Designing a nanobody against a DUF488 domain-containing protein

The target is a DUF488 domain-containing protein from the Terrabacteria group of bacteria, and the sequence used here may be a single domain of it. The binding site is a helical surface together with the loops and strand beside it. All structures and binding outcomes below are computed predictions, and none has been measured in an experiment.

Target sequence: MAHIQLKRVYTAAQREDGVRVLVDRLWPRGVVKGDGRVSCWLKEVAPTHELRRTFHRDHDFAAFARNYRTELSEREEAKEALRQLCALAKTVERVTLVFASKDEQHNNAVVLRNVLFKTCHL

Starting nanobody sequence: QVQLVESGGGLVQAGDSLRLSCAASGRTGSIFAMGWFRQAPGKERERVASILWLVGRIDYADSVKGRFTISRDNAKRTLYLQMNTLKPEDTAVYYCAAKDLSLDKYWGQGTQVTVSS

Predicted complex (target, then binder):
Amino acid sequence: MAHIQLKRVYTAAQREDGVRVLVDRLWPRGVVKGDGRVSCWLKEVAPTHELRRTFHRDHDFAAFARNYRTELSEREEAKEALRQLCALAKTVERVTLVFASKDEQHNNAVVLRNVLFKTCHL
Amino acid sequence: QVQLVESGGGLVQAGDSLRLSCAASGRTGSIFAMGWFRQAPGKERERVASILWLVGRIDYADSVKGRFTISRDNAKRTLYLQMNTLKPEDTAVYYCAAKDLSLDKYWGQGTQVTVSS
């Protein structure tokens, strides 16, 4: 059974991280593909560009979290990606959600982990 | 509700190569993992090679490592097994398998590979 942890994508990859899944819609600057920091990029599970822009403008995390949860439950692209992430979490020993934000408490990966715990029976 | 059809089996001599194909159809967007298994007469079915579709993580049985290569074509929804340096002990019916996002398993009907000395 997988344990879901969160790390900034810029941290050095450790073997204990398992599969490092990038959950941002944009590829992070300064991260070279194939250097081990991103095992796979699941951009379809990330907040839409519209939601990301709104959050950057108003900095309202509570509204962001509500709207992102709605995207994860209603948008077909996001629902499919969430199912893929859920199956992965049930299959591998560890999944690490990686993200670029400097704010480690108020970001999309925090919201996504909570959704996974509630919907994937982890 | 995934259908799997294997092809590419046949009779070859030791040292030869074969390439197996597995065409997936149906709800292929729900595929989470695919792999190749084999069953020789009187033996249990054993895993040969597998791939987690999303992340591309590949695992091989020790008996085939270095000789067999699993690969995929996402556009064609097709899994391949390139089998090099075949040995008589590779003789078996080879099965394609898939696991969907609910972790349900699907099997093809198999293709015979026979390696003569």

Residues are numbered sequentially along each chain, without an antibody numbering scheme. The target's site comprises helical residues E80, R83, Q84, A87, L88, K90 and T91, strand residue V19, and loop residues C40, L42, V92 and E93.

The nanobody meets it with its three binding loops, the CDRs. In CDR1, F32 rests against the target's A87, L88 and T91. In CDR2, L52 meets T91, L54 meets C40, L42 and Q84, and V55 meets C40 and L88. In CDR3, L101 lies against R83 and Q84, and L103 against K90. Every substitution is in the nanobody, and each trial is built on and compared with the running best, initially the starting design.

What does L52T + L103Y do to the starting design?

It is predicted to bind far more weakly. The leucines originally lie against the target's T91 and K90, but the variant has no reliable docking position from which to read new contacts. Threonine shortens one side chain and tyrosine puts a bulky ring on the other, so either could spoil the fit.

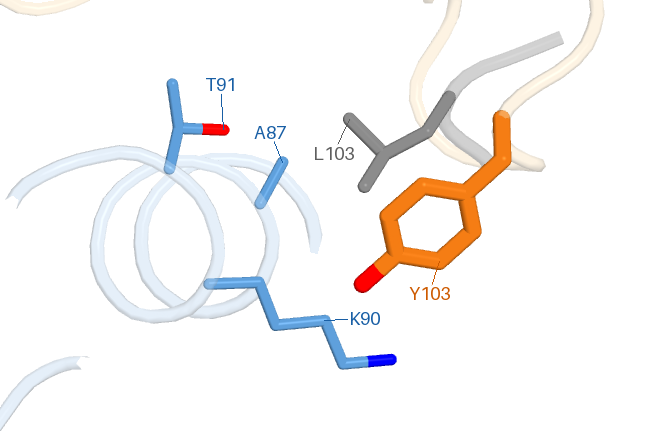
L103Y near the target's A87, K90 and T91, overlaid on the earlier pose, with the old side chain gray, the new one orange and target residues blue. Only one of the repeated predictions is pictured each time, with dashes for its possible hydrogen bonds; only those that persist from model to model count as bonds in the text.

How does the double substitution F32M + L101M fare?

Predicted affinity decreases sharply. The contacts of F32 with the target's A87, L88 and T91, and of L101 with R83 and Q84, give way to an uncertain complex. Methionine is hydrophobic but flexible, and may not reproduce the shape of a ring or a branched leucine. The two effects cannot be separated here.

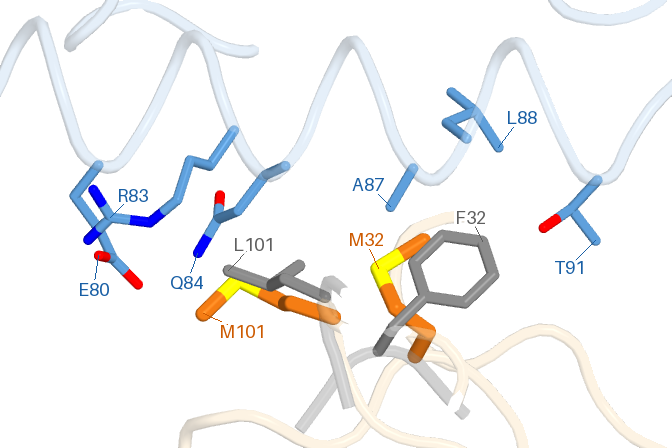
F32M + L101M with the target's E80, R83, Q84, A87, L88 and T91.

What happens with F32Y alone?

This substitution is predicted to diminish binding greatly, and the nanobody's placement becomes unclear. Tyrosine differs from phenylalanine only by a hydroxyl at the ring's tip. The space by the target's A87, L88 and T91 may be too short for it, or offer it no partner at that distance.

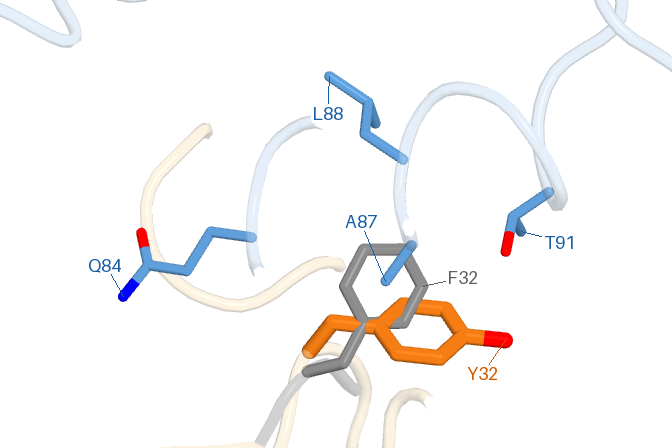
F32Y overlaid on the earlier pose, beside the target's Q84, A87, L88 and T91.

What is the effect of F32W + R57V?

The variant is predicted to bind much more weakly, with no dependable pose. Tryptophan puts a larger ring where F32 meets the helix, while valine removes a charged CDR2 side chain that only grazes the target's V19 and V92. Crowding at position 32 would agree with the tyrosine result, but R57V may also contribute.

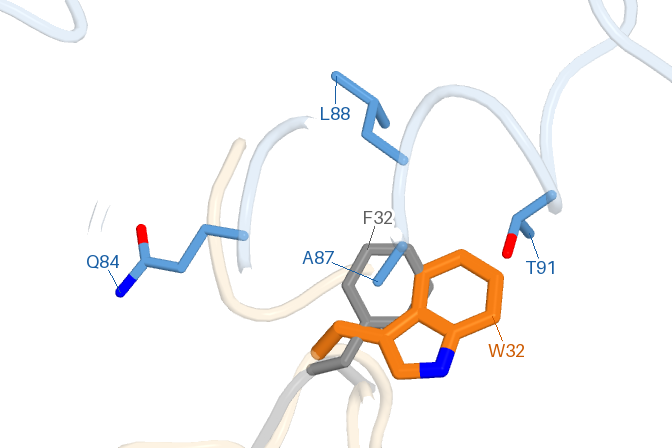
F32W overlaid on the earlier pose, beside the target's Q84, A87, L88 and T91.

How does G29S in CDR1 compare?

Predicted affinity is essentially unchanged. Glycine and serine both just brush the target's E80, suggesting that this position at the rim accepts a small side chain without profiting from it. The starting design remains the running best.

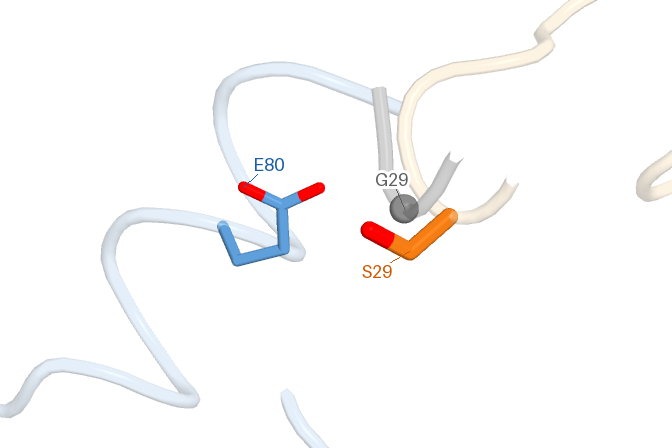
G29S near the target's E80.

What follows from L52S?

Predicted affinity decreases steeply, and no clear binding arrangement emerges. Leucine can pack against the methyl group of the target's T91, whereas serine is short and polar. With nothing else changed, the result suggests that this nonpolar bulk matters, which would also fit the earlier variant containing L52T.

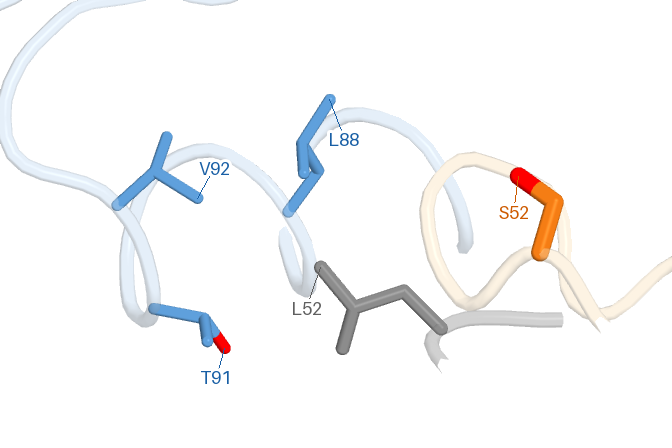
L52S with the target's L88, T91 and V92.

And what of R57W?

Tryptophan here is predicted to diminish binding severely, leaving the pose unresolved. Arginine has only glancing contact with the target's V19 and V92, so lost contacts hardly explain the result. The rigid ring may not fit, or arginine may help to hold CDR2 in shape.

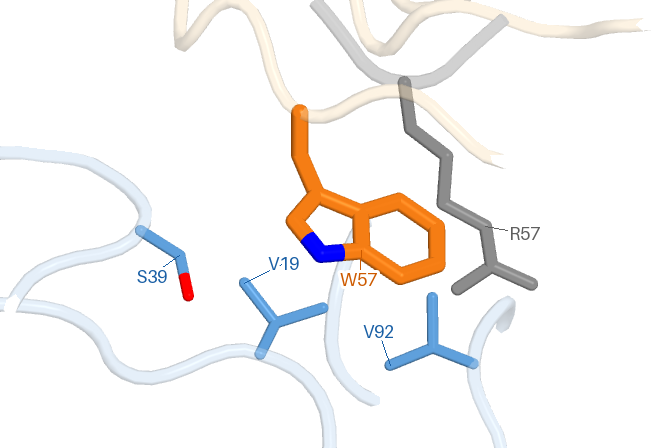
R57W with the target's V19, S39 and V92.

How does the design respond to V55F?

It is predicted to bind more weakly. Valine sits against the target's C40 and L88, while the phenylalanine variant cannot be placed with confidence. Both side chains are hydrophobic, so size or shape is the likelier problem.

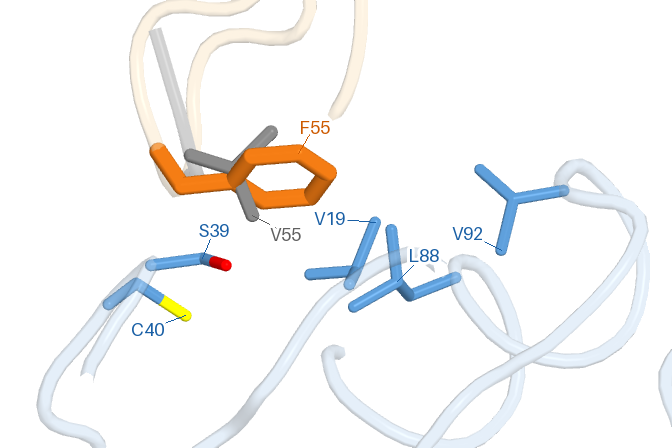
V55F overlaid on the earlier pose, near the target's V19, S39, C40, L88 and V92.

What does F32H do?

It is predicted to boost binding greatly. Histidine keeps the contact with the target's A87, gives up that with L88, and forms a hydrogen bond to T91 where phenylalanine only packed. Its smaller ring carries nitrogens that can pair with a threonine hydroxyl. Tyrosine and tryptophan can form hydrogen bonds too, so the advantage probably lies in compact size and a well-placed polar atom. F32H is carried forward into the running best.

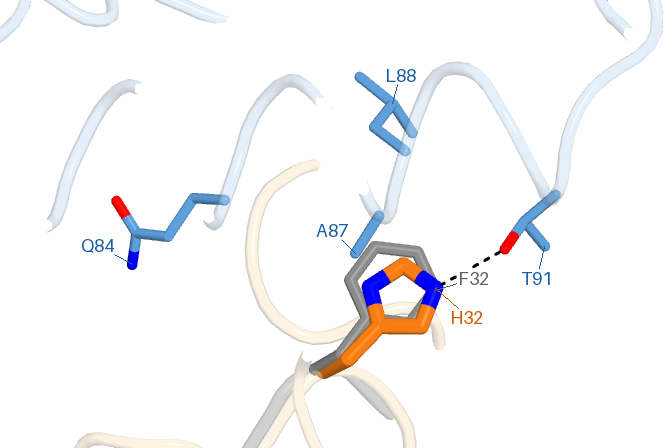
F32H with the target's Q84, A87, L88 and T91.

With H32 in place, what is the effect of G29D?

The variant is predicted to bind about as tightly as the running best. Aspartate, like glycine, makes only marginal contact with the target's E80, perhaps too little for their like charges to matter. The substitution is not kept.

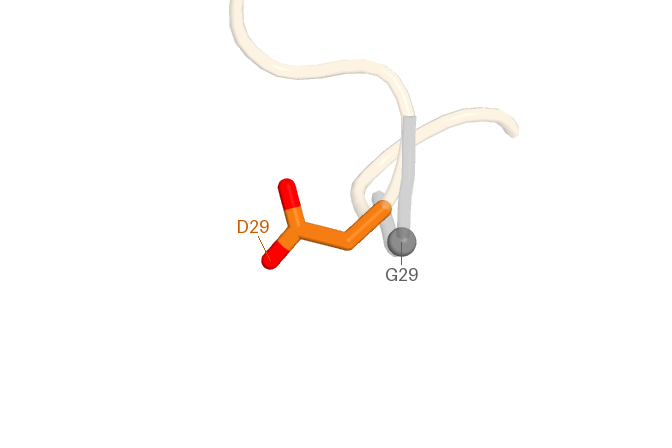
G29D, with no target residue close enough to be drawn.

How does L101K turn out?

Predicted affinity decreases a great deal, and the docking becomes unreliable. Leucine lies against the target's R83 and Q84, polar residues that nonetheless have hydrocarbon stems to pack against. Lysine probably matches that surface less well and may be repelled by R83.

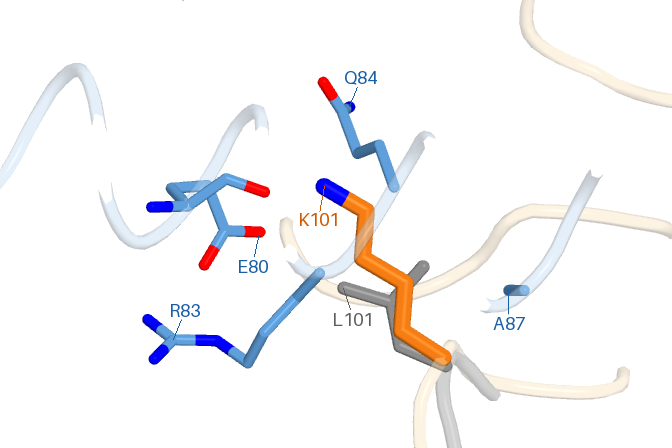
L101K overlaid on the earlier pose, beside the target's E80, R83, Q84 and A87.

What does V55F do now that the nanobody carries H32?

It is predicted to bind far more weakly than the running best. Once again, valine's contacts with the target's C40 and L88 yield to an uncertain pose. A loss in both backgrounds strengthens the inference that an aromatic ring is too bulky here.

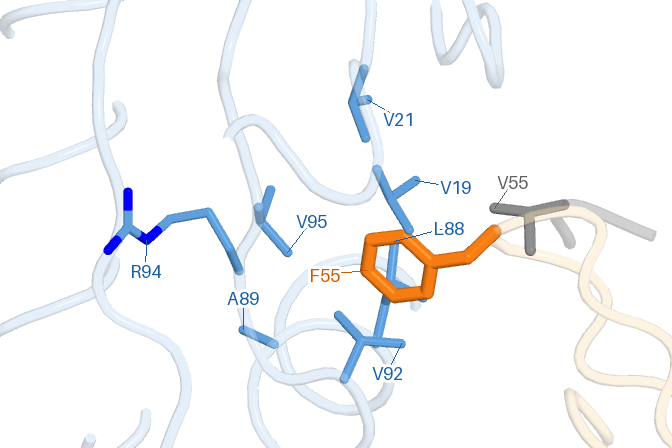
V55F overlaid on the earlier pose, near target residues including V19, V21, L88 and V92.

What happens with L54S?

Serine is predicted to diminish binding markedly, and the complex has no settled arrangement. In the running best, L54 touches the target's C40 and Q84, linking a loop to the helical surface. Serine is probably too short and polar to do the same.

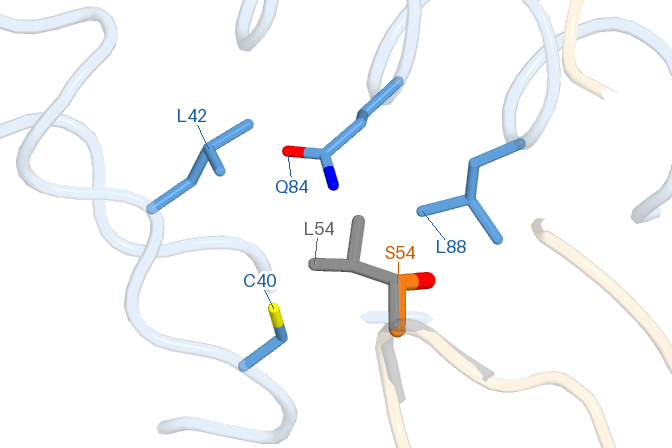
L54S overlaid on the earlier pose, with the target's C40, L42, Q84 and L88.

How does L54N + L101R fare?

Predicted affinity decreases sharply, and new contacts cannot be assigned. Asparagine puts a polar amide where leucine meets the target's C40 and Q84, and arginine brings a positive charge toward R83. Each echoes an earlier single substitution, but their shares of this loss are unknown.

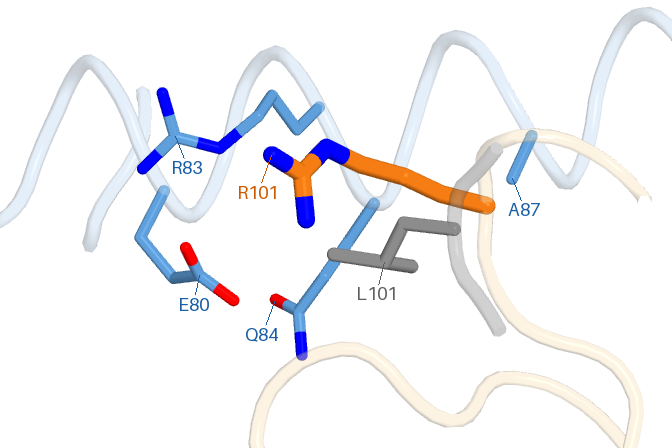
L101R overlaid on the earlier pose, beside the target's E80, R83, Q84 and A87.

What about L54D on its own?

This variant is predicted to bind much more weakly and lacks a trustworthy pose. Aspartate branches like leucine, but its charge is costly to bury against the target's C40 and Q84. Together with the serine and asparagine variants, this points to a need for nonpolar packing at position 54.

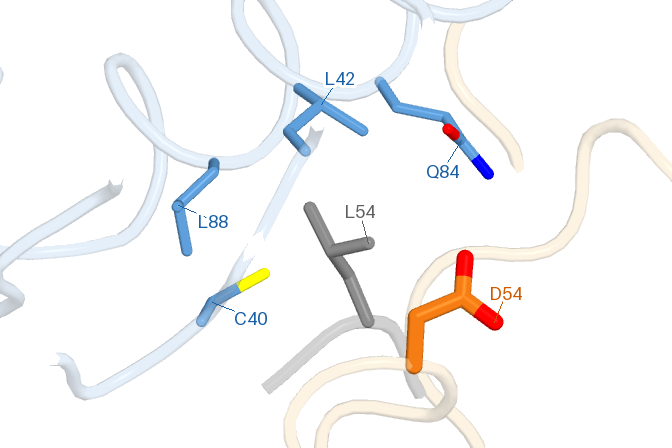
L54D overlaid on the earlier pose, with the target's C40, L42, Q84 and L88.

What comes of S30D + V55I?

The pair is predicted to bind more tightly. Position 30 in CDR1 makes no consistent contact with the target as either serine or aspartate. Isoleucine keeps valine's contacts with the target's C40 and L88 and also reaches V19, so one extra carbon seems to fill space without the bulk of a ring. That is a plausible source of the gain, though neither substitution is tested alone. Both join H32 in the running best.

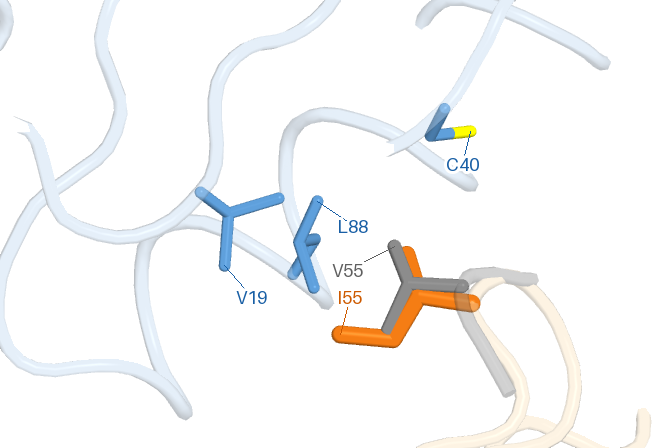
V55I with the target's V19, C40 and L88.

What is the result of L52Q + L103Q?

These substitutions are predicted to diminish binding greatly, and the nanobody's position becomes doubtful. Polar amides replace the leucines that lie against the target's T91 and K90. Lost nonpolar packing would fit all the variants at position 52, while the part played by position 103 stays open.

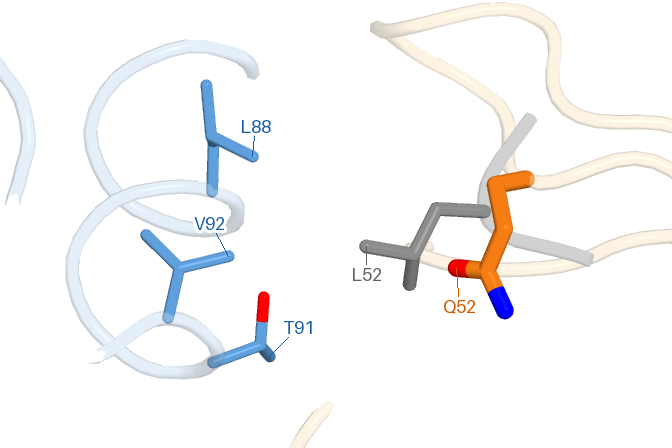
L52Q with the target's L88, T91 and V92.

How does I55V + L103E compare with the running best?

Predicted affinity decreases steeply, with no convincing pose. Valine restores the shorter side chain that earlier met the target's C40 and L88 without reaching V19. Glutamate might seem a good partner for K90, but it replaces a leucine that presumably packs along the lysine's hydrocarbon stem. Because earlier designs dock with valine, suspicion falls on L103E, although this trial does not isolate it.

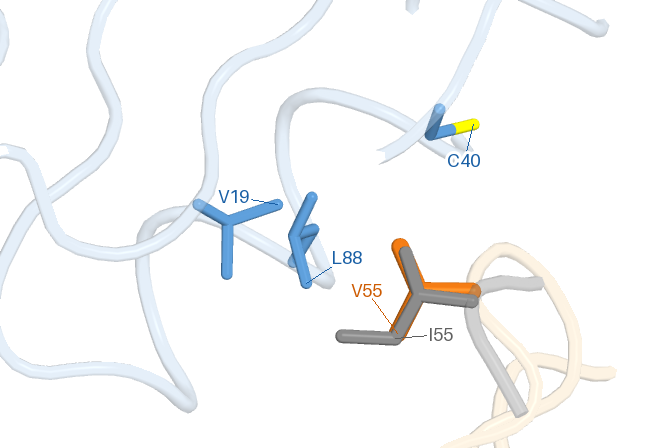
I55V with the target's V19, C40 and L88.

The best design overall carries S30D + F32H + V55I. It is predicted to bind far more tightly than the starting nanobody, and its modelled interface is moderately confident.

Final nanobody sequence: QVQLVESGGGLVQAGDSLRLSCAASGRTGDIHAMGWFRQAPGKERERVASILWLIGRIDYADSVKGRFTISRDNAKRTLYLQMNTLKPEDTAVYYCAAKDLSLDKYWGQGTQVTVSS

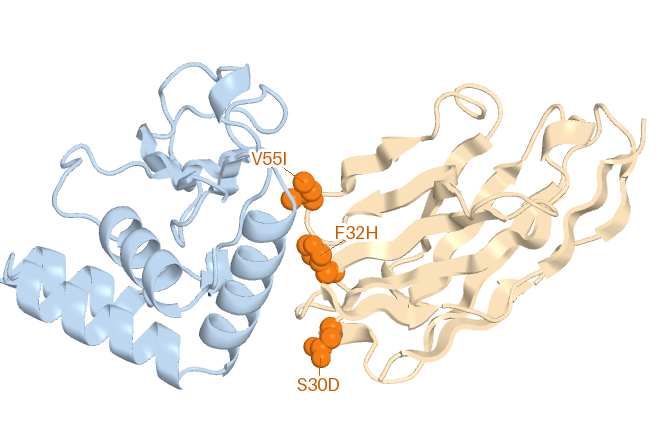
The whole final complex, with the target pale blue, the nanobody pale orange and the side chains that differ from the start as orange spheres.

For this target, the predictions favor a mostly aliphatic binding surface with one well-placed polar ring. That ring is histidine at nanobody position 32, resting on the target's A87 and hydrogen bonding to T91. Position 55 suits a medium-sized branched side chain, with isoleucine reaching V19, C40 and L88. Leucine is favored at 52 against T91, at 54 against C40 and Q84, and at 101 against R83 and Q84. It is also the safest choice at 103 against K90, though that position is never changed alone.

The predictions argue against larger rings at 32, phenylalanine at 55, tryptophan in place of R57, polar side chains at 52 or 54, and positive charge at 101. Position 29 tolerates serine or aspartate without benefit. Even where the target displays charged residues, the modelled interface appears to rely on close nonpolar packing against them.